# A minibinder for the helical face of SdhE

A tryptophan sits among arginines and lysines on a helix of SdhE, an FAD assembly factor from Alphaproteobacteria. This protein is our target, and the binder is a 63-residue minibinder with three helices. All structures and binding outcomes here come from computation rather than experiment.

Target sequence: MTETLENRRKKLRIRAWRRGFKEADLILGRYADQALETMSETDVDDFDRLLDQLDADIYSWVIGSAPTPAAFDTPVMDALKSFRVDRDAAFGDGPKV

Starting binder: HPFTKEEQEIIDIAVDIYEKYFIKNGGSKEDEDIFFDVLQEFVGEDLFNRILDEILELLKAYQ

Folding the sequences together gives this model.
């Protein structure tokens, strides 16, 4: 592992934004934009392996339409679930433009 | 200091390859990892950092 932490985080932001459908892009990409700078190394590792999962599975866990597997029941998943609730308030008709 | 014309051409080519192969043709995560590893080695840290920023903005524009 010879890459800088900054470049690893930028590559993860790119992976978060490159999903198979728009709702996943907006949740994962916008969460990554907000959170990656402050994630611990463990949180970055958890986010990294979450991003390897199928977009539909990730989305179903975040919105609660399917139960989150124990392997992905992490602080990152908790934060994504909270971010999704705030996304409905902020991005659908956000307080600033 | 701004990038030279040659450096800017390299940036533009790398971003164009990413757009065509990964965004438009659905290139795999494994291929993306290889692409980034090879690119970083070829262009060095500063150009790589700039290319990643351009790719991120490009992805957001496709939303």
């Amino acid at each position: 592992m010879t890459e800088t932490l900054e470049n690893r985080r930028k590559k993860l932001r790119i992976r978060a934004w490159r999903r198979g459908f728009k709702e996943a892009d907006l949740i994962l990409g916008r969460y990554a934009d907000q959170a990656l700078e402050t994630m611990s190394e463990t949180d970055v590792d958890d986010f990294d392996r979450l991003l390897d999962q199928l977009d539909a599975d990730i989305y179903s866990w975040v919105i609660g339409s399917a139960p989150t597997p124990a392997a992905f029941d992490t602080p990152v998943m908790d934060a994504l679930k909270s971010f999704r609730v705030d996304r409905d308030a902020a991005f659908g008709d956000g307080p600033k433009v | 200091h701004p990038f030279t014309k040659e450096e800017q051409e390299i940036i533009d080519i790398a971003v164009d390859i990413y757009e065509k192969y990964f965004i438009k043709n659905g290139g795999s995560k494994e291929d993306e990892d290889i692409f980034f590893d090879v690119l970083q080695e070829f262009v060095g840290e500063d150009l790589f950092n700039r290319i990643l920023d351009e790719i991120l903005e490009l992805l957001k524009a496709y939303q």

Each design is compared with the parent sequence, the best so far, which stays in place unless a design is carried forward. Target residues are labelled as such, and all others belong to the binder.

## Helix 3 and its neighbours

Q: Is it true that Gln40Glu/Ile55Arg would leave binding unaffected?

A: No, predicted binding drops sharply, with no reliable pose. In the parent, Gln40 on helix 2 only grazes target Asn7, while Ile55 on helix 3 packs against target Ile14. A long, charged arginine plausibly suits that greasy contact poorly.

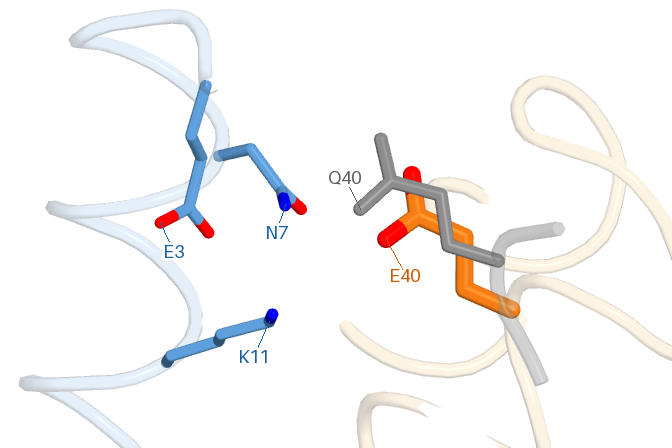
Gln40Glu near target Glu3, Asn7 and Lys11, with the old side chain gray, the new one orange and target residues blue. These views use one predicted model apiece and draw its polar contacts as dashes; the text follows the consensus of the predictions, so the two can differ.

Q: Which direction does binding move with Asn49Trp/Lys60Met?

A: Far downward in the prediction, and the pose becomes uncertain. Asn49 hydrogen-bonds to target Glu6, Asn7 and Lys10, and Lys60 forms a salt bridge with target Asp33. Tryptophan is unlikely to reproduce that network, and methionine lacks the charge.

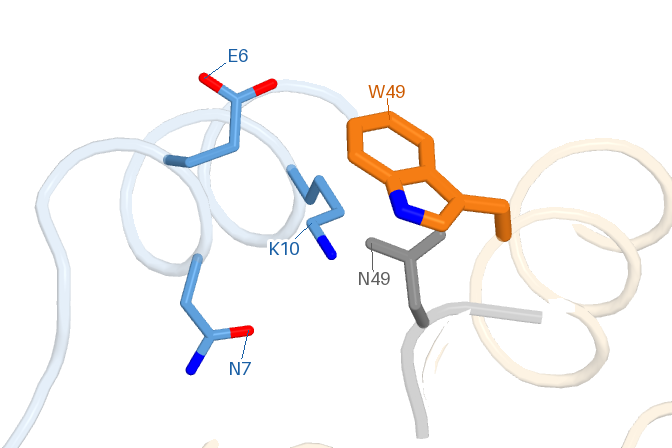
Asn49Trp beside target Glu6, Asn7 and Lys10.

Q: Phe22Leu/Leu56Ala: keep or toss, binding-wise?

A: Either, as predicted binding barely changes, so the parent stays. Leu22 loses packing on target Arg18 but retains the backbone hydrogen bond. Ala56 still touches target Arg13 while releasing target Ile14 and Trp17, and Gln63 gains a bond to that tryptophan's backbone. Neither large side chain seems essential.

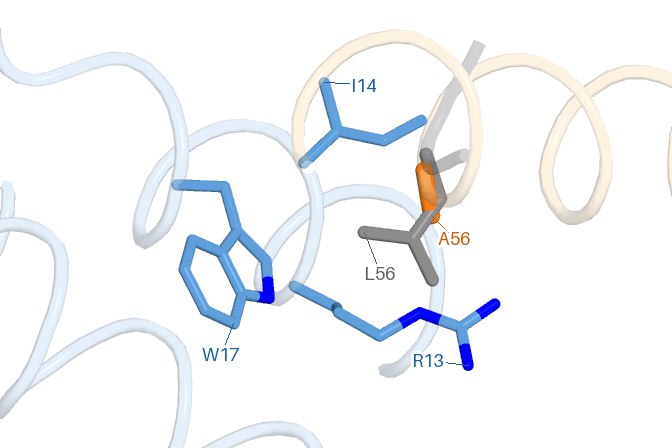
Leu56Ala facing target Arg13, Ile14 and Trp17.

Q: Is it true that Glu45Asp/Ile55Val would leave binding unaffected?

A: Yes, the prediction is essentially unchanged. The shorter Asp45, on helix 3, loses the hydrogen bond to target Asn7. Val55 still packs on target Ile14, suggesting that a smaller hydrophobic residue can serve there.

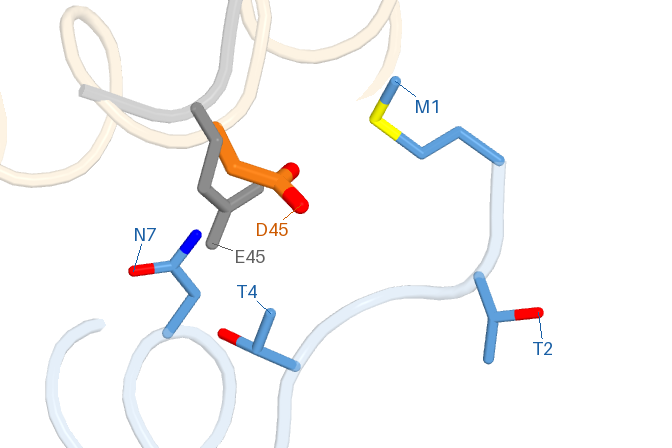
Glu45Asp near target Thr2, Thr4 and Asn7.

Q: Which direction does binding move with Leu52Lys/Leu56Phe?

A: Steeply downward in the model, which finds no dependable pose. Both leucines pack against target Ile14, and Leu52 also meets target Asn7 and Lys10. Lysine may be repelled by this basic helix, and phenylalanine may crowd it.

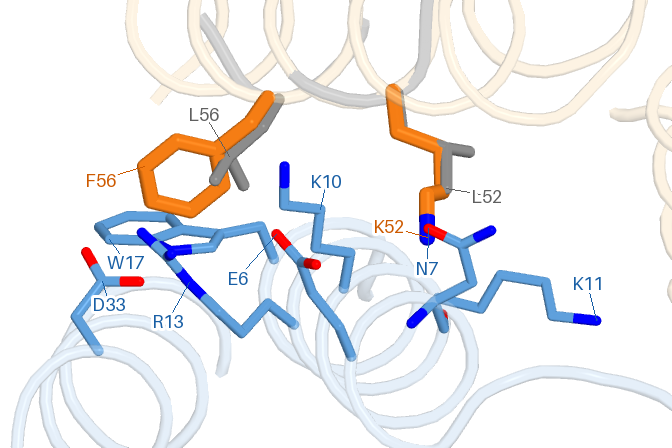
Leu52Lys/Leu56Phe, laid onto the parent's pose, near target Lys10, Lys11, Arg13 and Trp17.

## Polar contacts along the target helix

Q: Tyr18Asp/Asn49Tyr: keep or toss, binding-wise?

A: Toss, since predicted binding worsens. Asp18, on helix 1, turns a hydrogen bond with target Arg18 into a salt bridge, but the backbone bonds from Phe22 and Gly27 to that arginine disappear. Tyr49 still hydrogen-bonds to target Glu6, but no longer to target Asn7 or Lys10. The new charge pair apparently cannot repay these losses.

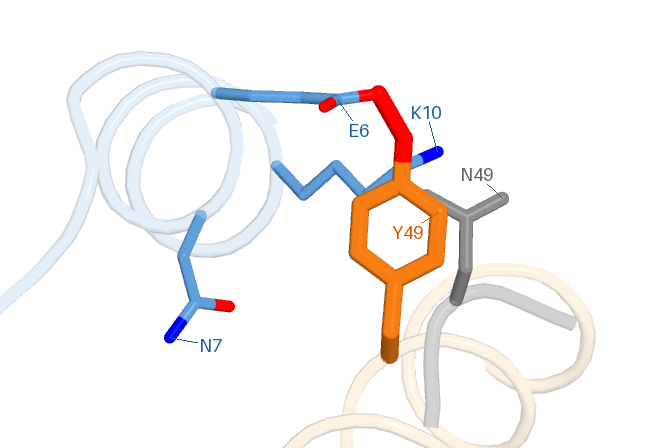
Asn49Tyr beside target Glu6, Asn7 and Lys10.

Q: Is it true that Asn49Val/Lys60Tyr would leave binding unaffected?

A: No, binding is predicted to drop. Valine cannot make the side-chain hydrogen bonds of Asn49. Tyr60 still packs on target Trp17, but trades the salt bridge for hydrogen bonds to target Arg13 and Asp33. Either replacement could be responsible.

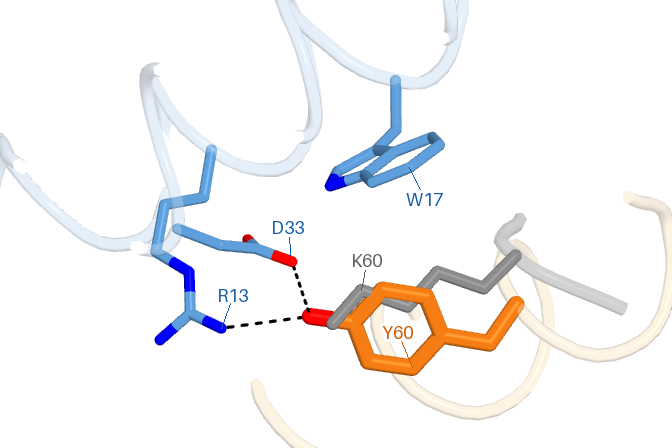
Lys60Tyr among target Arg13, Trp17 and Asp33.

Q: Which direction does binding move with Lys29Glu/Leu52Phe?

A: Downward, by prediction. On helix 2, the salt bridge from Lys29 to target Asp52 gives way to a pairing of like charges. Phe52 retains target Lys10 and Ile14, but it, Glu45 and Phe48 all lose contacts with target Asn7, perhaps because the ring disturbs the fit.

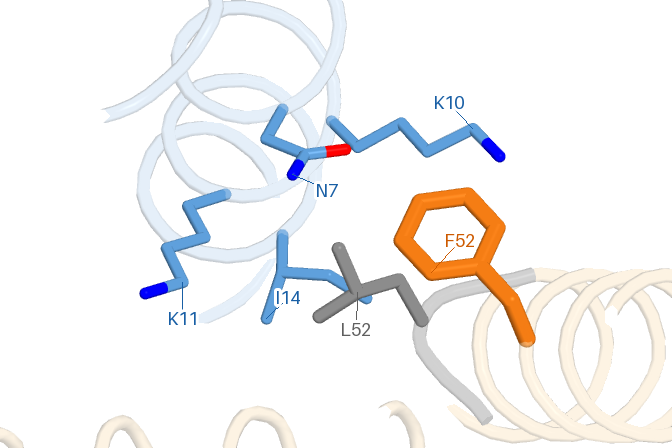
Leu52Phe against target Asn7, Lys10, Lys11 and Ile14.

Q: Glu32Arg/Glu45Leu: keep or toss, binding-wise?

A: Toss, as predicted binding is far worse and no pose is trustworthy. Glu32, on helix 2, normally forms a salt bridge with target Arg18, which an arginine would probably repel. Leucine also removes the Glu45 side chain's ability to hydrogen-bond to target Asn7.

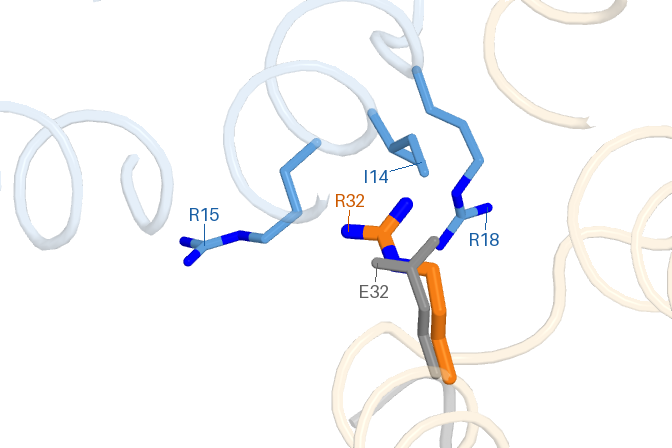
Glu32Arg, laid onto the parent's pose, near target Ile14, Arg15 and Arg18.

## Around the target's Trp17 and Arg18

Q: Is it true that Asn49Trp/Gln63Tyr would leave binding unaffected?

A: No, modelled binding falls sharply, without a credible pose. The terminal Gln63 packs on target Trp17 and hydrogen-bonds to target Asp25. Both designs containing Trp49 fare badly, which casts suspicion on it without clearing Tyr63.

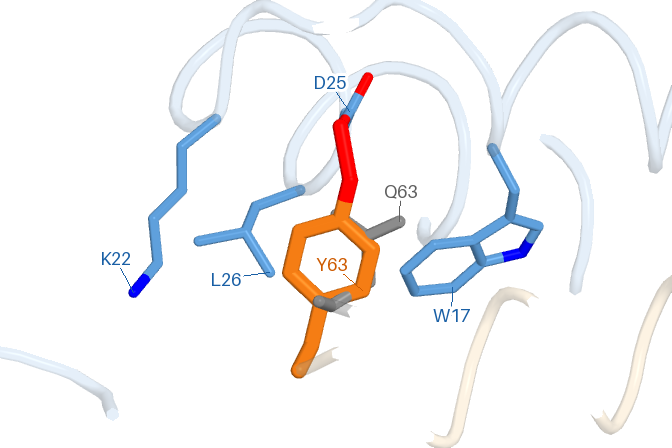
Gln63Tyr near target Trp17, Lys22 and Asp25.

Q: Which direction does binding move with Phe22Trp/Glu45Leu?

A: Nowhere; the prediction stays about flat. Trp22 preserves both the packing and the backbone bond to target Arg18. Leu45 exchanges its bond to target Asn7 for packing on target Thr4. Its tolerance here points to Glu32Arg as the likelier culprit in the earlier pairing.

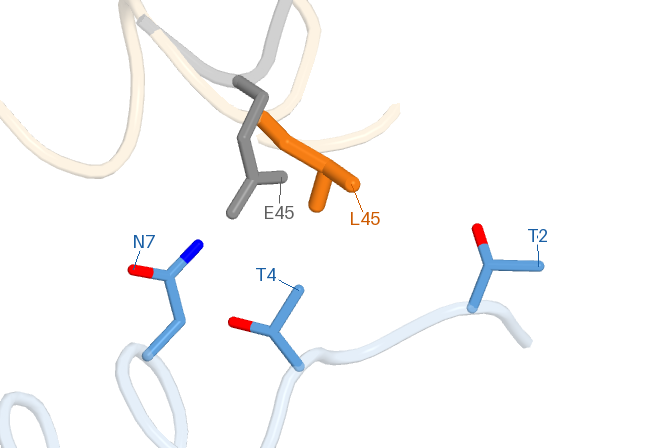
Glu45Leu near target Thr2, Thr4 and Asn7.

Q: Gly27Lys/Leu59Trp: keep or toss, binding-wise?

A: Either, with predicted binding about level, so the parent stays. Loop position 27 bonds to target Arg18 through its backbone, which lysine can do too. Trp59, on helix 3, retains packing on that arginine but loses target Ile14 and Trp17, at little apparent cost.

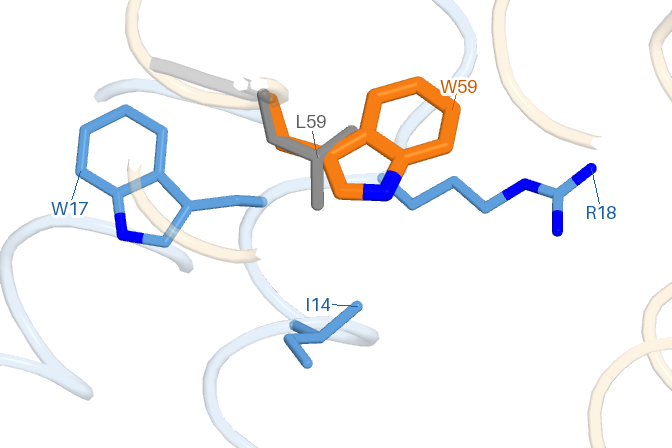
Leu59Trp beside target Ile14, Trp17 and Arg18.

Q: Is it true that Leu59Val/Gln63Phe would leave binding unaffected?

A: No, computed binding declines. Val59 loses target Ile14, while Phe63 packs on target Trp17 and Asp25 but has no side-chain donor for the aspartate. Because Trp59 loses the same isoleucine contact harmlessly, the missing hydrogen bond is the more plausible cause.

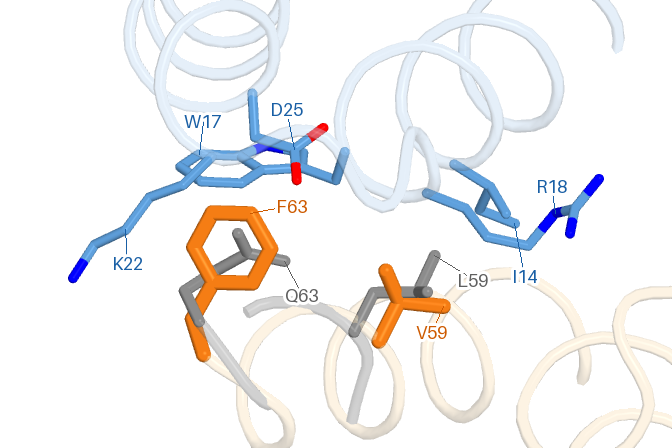
Leu59Val/Gln63Phe near target Ile14, Trp17, Arg18 and Asp25.

## Where helices 2 and 3 meet the target

Q: Which direction does binding move with Lys29Phe/Gln40Lys?

A: Neither way; the prediction is roughly level. Phe29 gives up the salt bridge to target Asp52, but escapes repulsion from target Arg15 and packs on target Arg15, Arg18 and Arg19. Lys40 bonds to the backbone of target Thr2, and binder Asp33 pairs with target Arg15. Gains and losses may cancel.

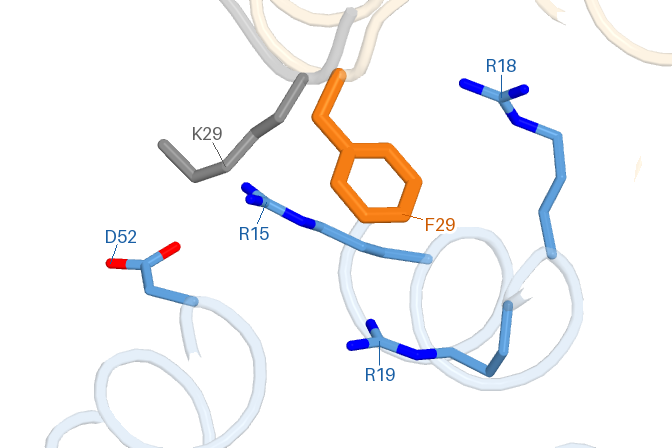
Lys29Phe among target Arg15, Arg18, Arg19 and Asp52.

Q: Phe36Leu/Gln63His: keep or toss, binding-wise?

A: Keep; predicted binding improves, and this becomes the parent sequence. Leu36, on helix 2, retains target Ile14 but releases target Lys11. His63 offers a polar ring that packs on target Trp17 and preserves the hydrogen bond to target Asp25. Elsewhere, Gln40 gains a bond to target Glu3, and Lys29 shifts from target Arg15 toward target Arg19. Neither replacement can be credited alone.

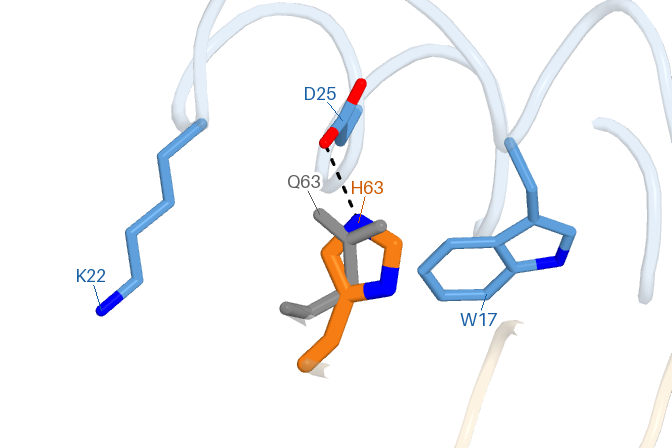
Gln63His beside target Trp17, Lys22 and Asp25.

Q: Is it true that Gly26Leu/Leu59Tyr would leave binding unaffected?

A: No, predicted binding falls below the new parent's. Loop residue Gly26 has no steady target contact, and leucine merely brushes target Arg18. Tyr59 packs on target Ile14 and Trp17 as leucine does, though Leu36 loses the isoleucine. The contacts do not clearly explain the drop.

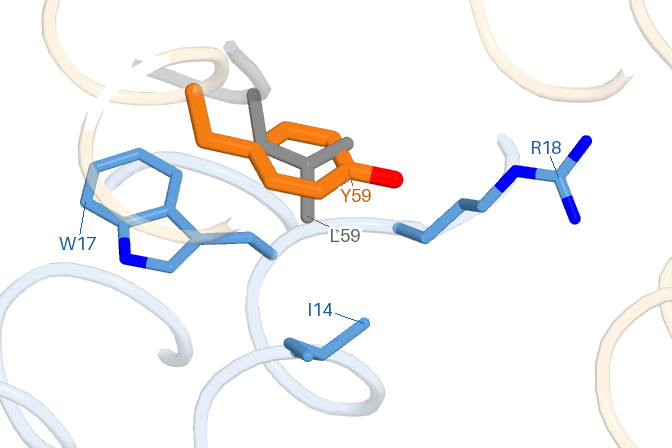
Leu59Tyr beside target Ile14, Trp17 and Arg18.

Q: Which direction does binding move with Asp33Glu/Leu56Asp?

A: Upward in the prediction, so this design is carried forward as the parent. Binder Asp33 hardly reaches target Arg15, whereas the longer glutamate forms a salt bridge with it. Asp56 gives up packing on target Lys10 and Ile14 for a salt bridge to target Arg13, which Asp53 now also engages. Together these pairings seem to outweigh new like-charge approaches to target Asp33, Asp48 and Asp52.

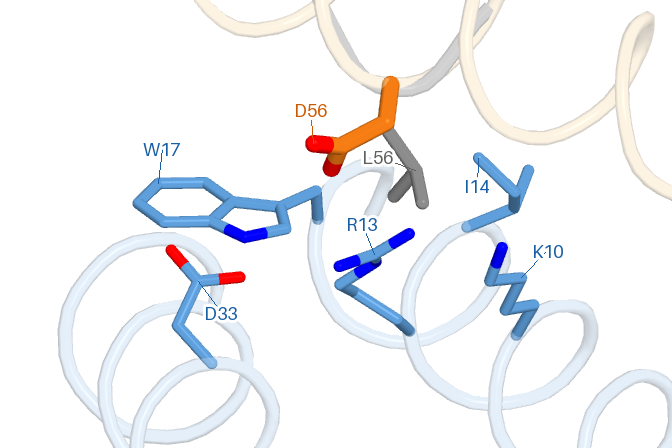
Leu56Asp near target Lys10, Arg13, Ile14 and Asp33.

Q: Glu45Asp/Phe48Leu: keep or toss, binding-wise?

A: Toss, because predicted binding worsens greatly. In this parent, Glu45 makes a hydrogen-bond network with target Thr4 and Asn7, of which Asp45 retains only the backbone bond to the asparagine. Leu48, on helix 3, loses packing on target Lys11. Asp45 is tolerated in the starting binder, so either Phe48 matters or Glu45 has become more important.

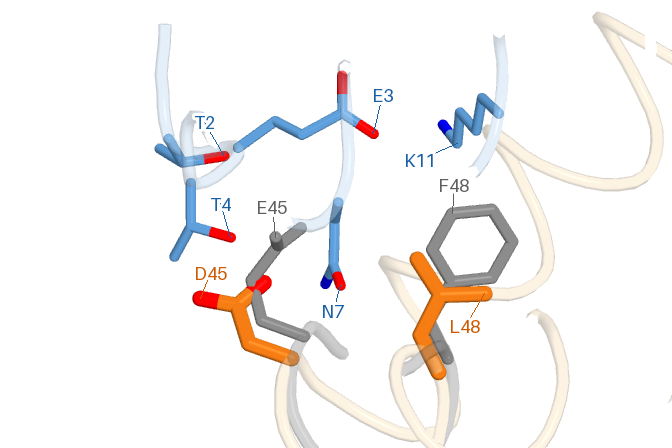
Glu45Asp/Phe48Leu near target Glu3, Thr4, Asn7 and Lys11.

## The whole interface

The best design carries Asp33Glu/Phe36Leu/Leu56Asp/Gln63His. Its modelled interface is confident, and it is predicted to bind far better than the starting binder.

Final binder: HPFTKEEQEIIDIAVDIYEKYFIKNGGSKEDEEIFLDVLQEFVGEDLFNRILDEIDELLKAYH

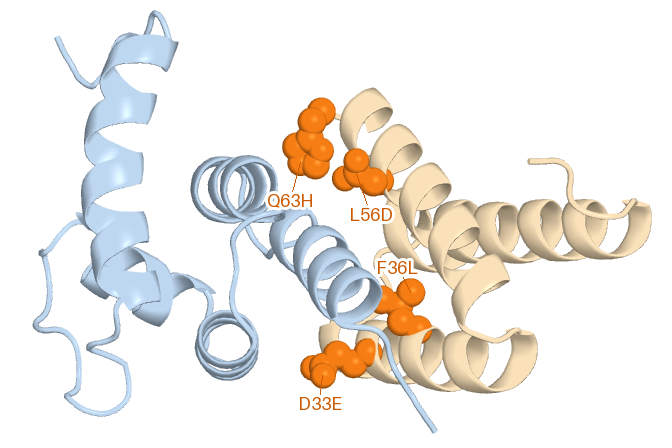
The final complex, with the target pale blue, the binder pale orange and side chains that differ from the start as orange spheres.

What does this target want? Because the replacements come in pairs, preferences at single positions remain inferences.

The predictions favor a compact hydrophobic centre, with Leu36, Ile55 and Leu59 on target Ile14, and Phe48 and Leu52 against target Asn7 and Lys11. Acidic side chains flank it: Glu32 pairs with target Arg18, Glu33 with target Arg15, Asp37 with target Lys11, Asp53 with target Lys10 and Arg13, and Asp56 with target Arg13.

At one end of the interface, the predictions favor the small, polar Asn49 and the reach of Glu45. At the other, they favor Lys60 and His63, which lie against target Trp17 while bonding to target Asp33 and Asp25, respectively. The backbone at positions 22, 27 and 28 holds target Arg18, and the first two accept other side chains.

The predictions argue against positive charge at 32, 52 or 55, negative charge at 29, aromatic or hydrophobic replacements at 49, phenylalanine at 52 or 56, a nonpolar side chain at 63, and trimming 45 and 48 together.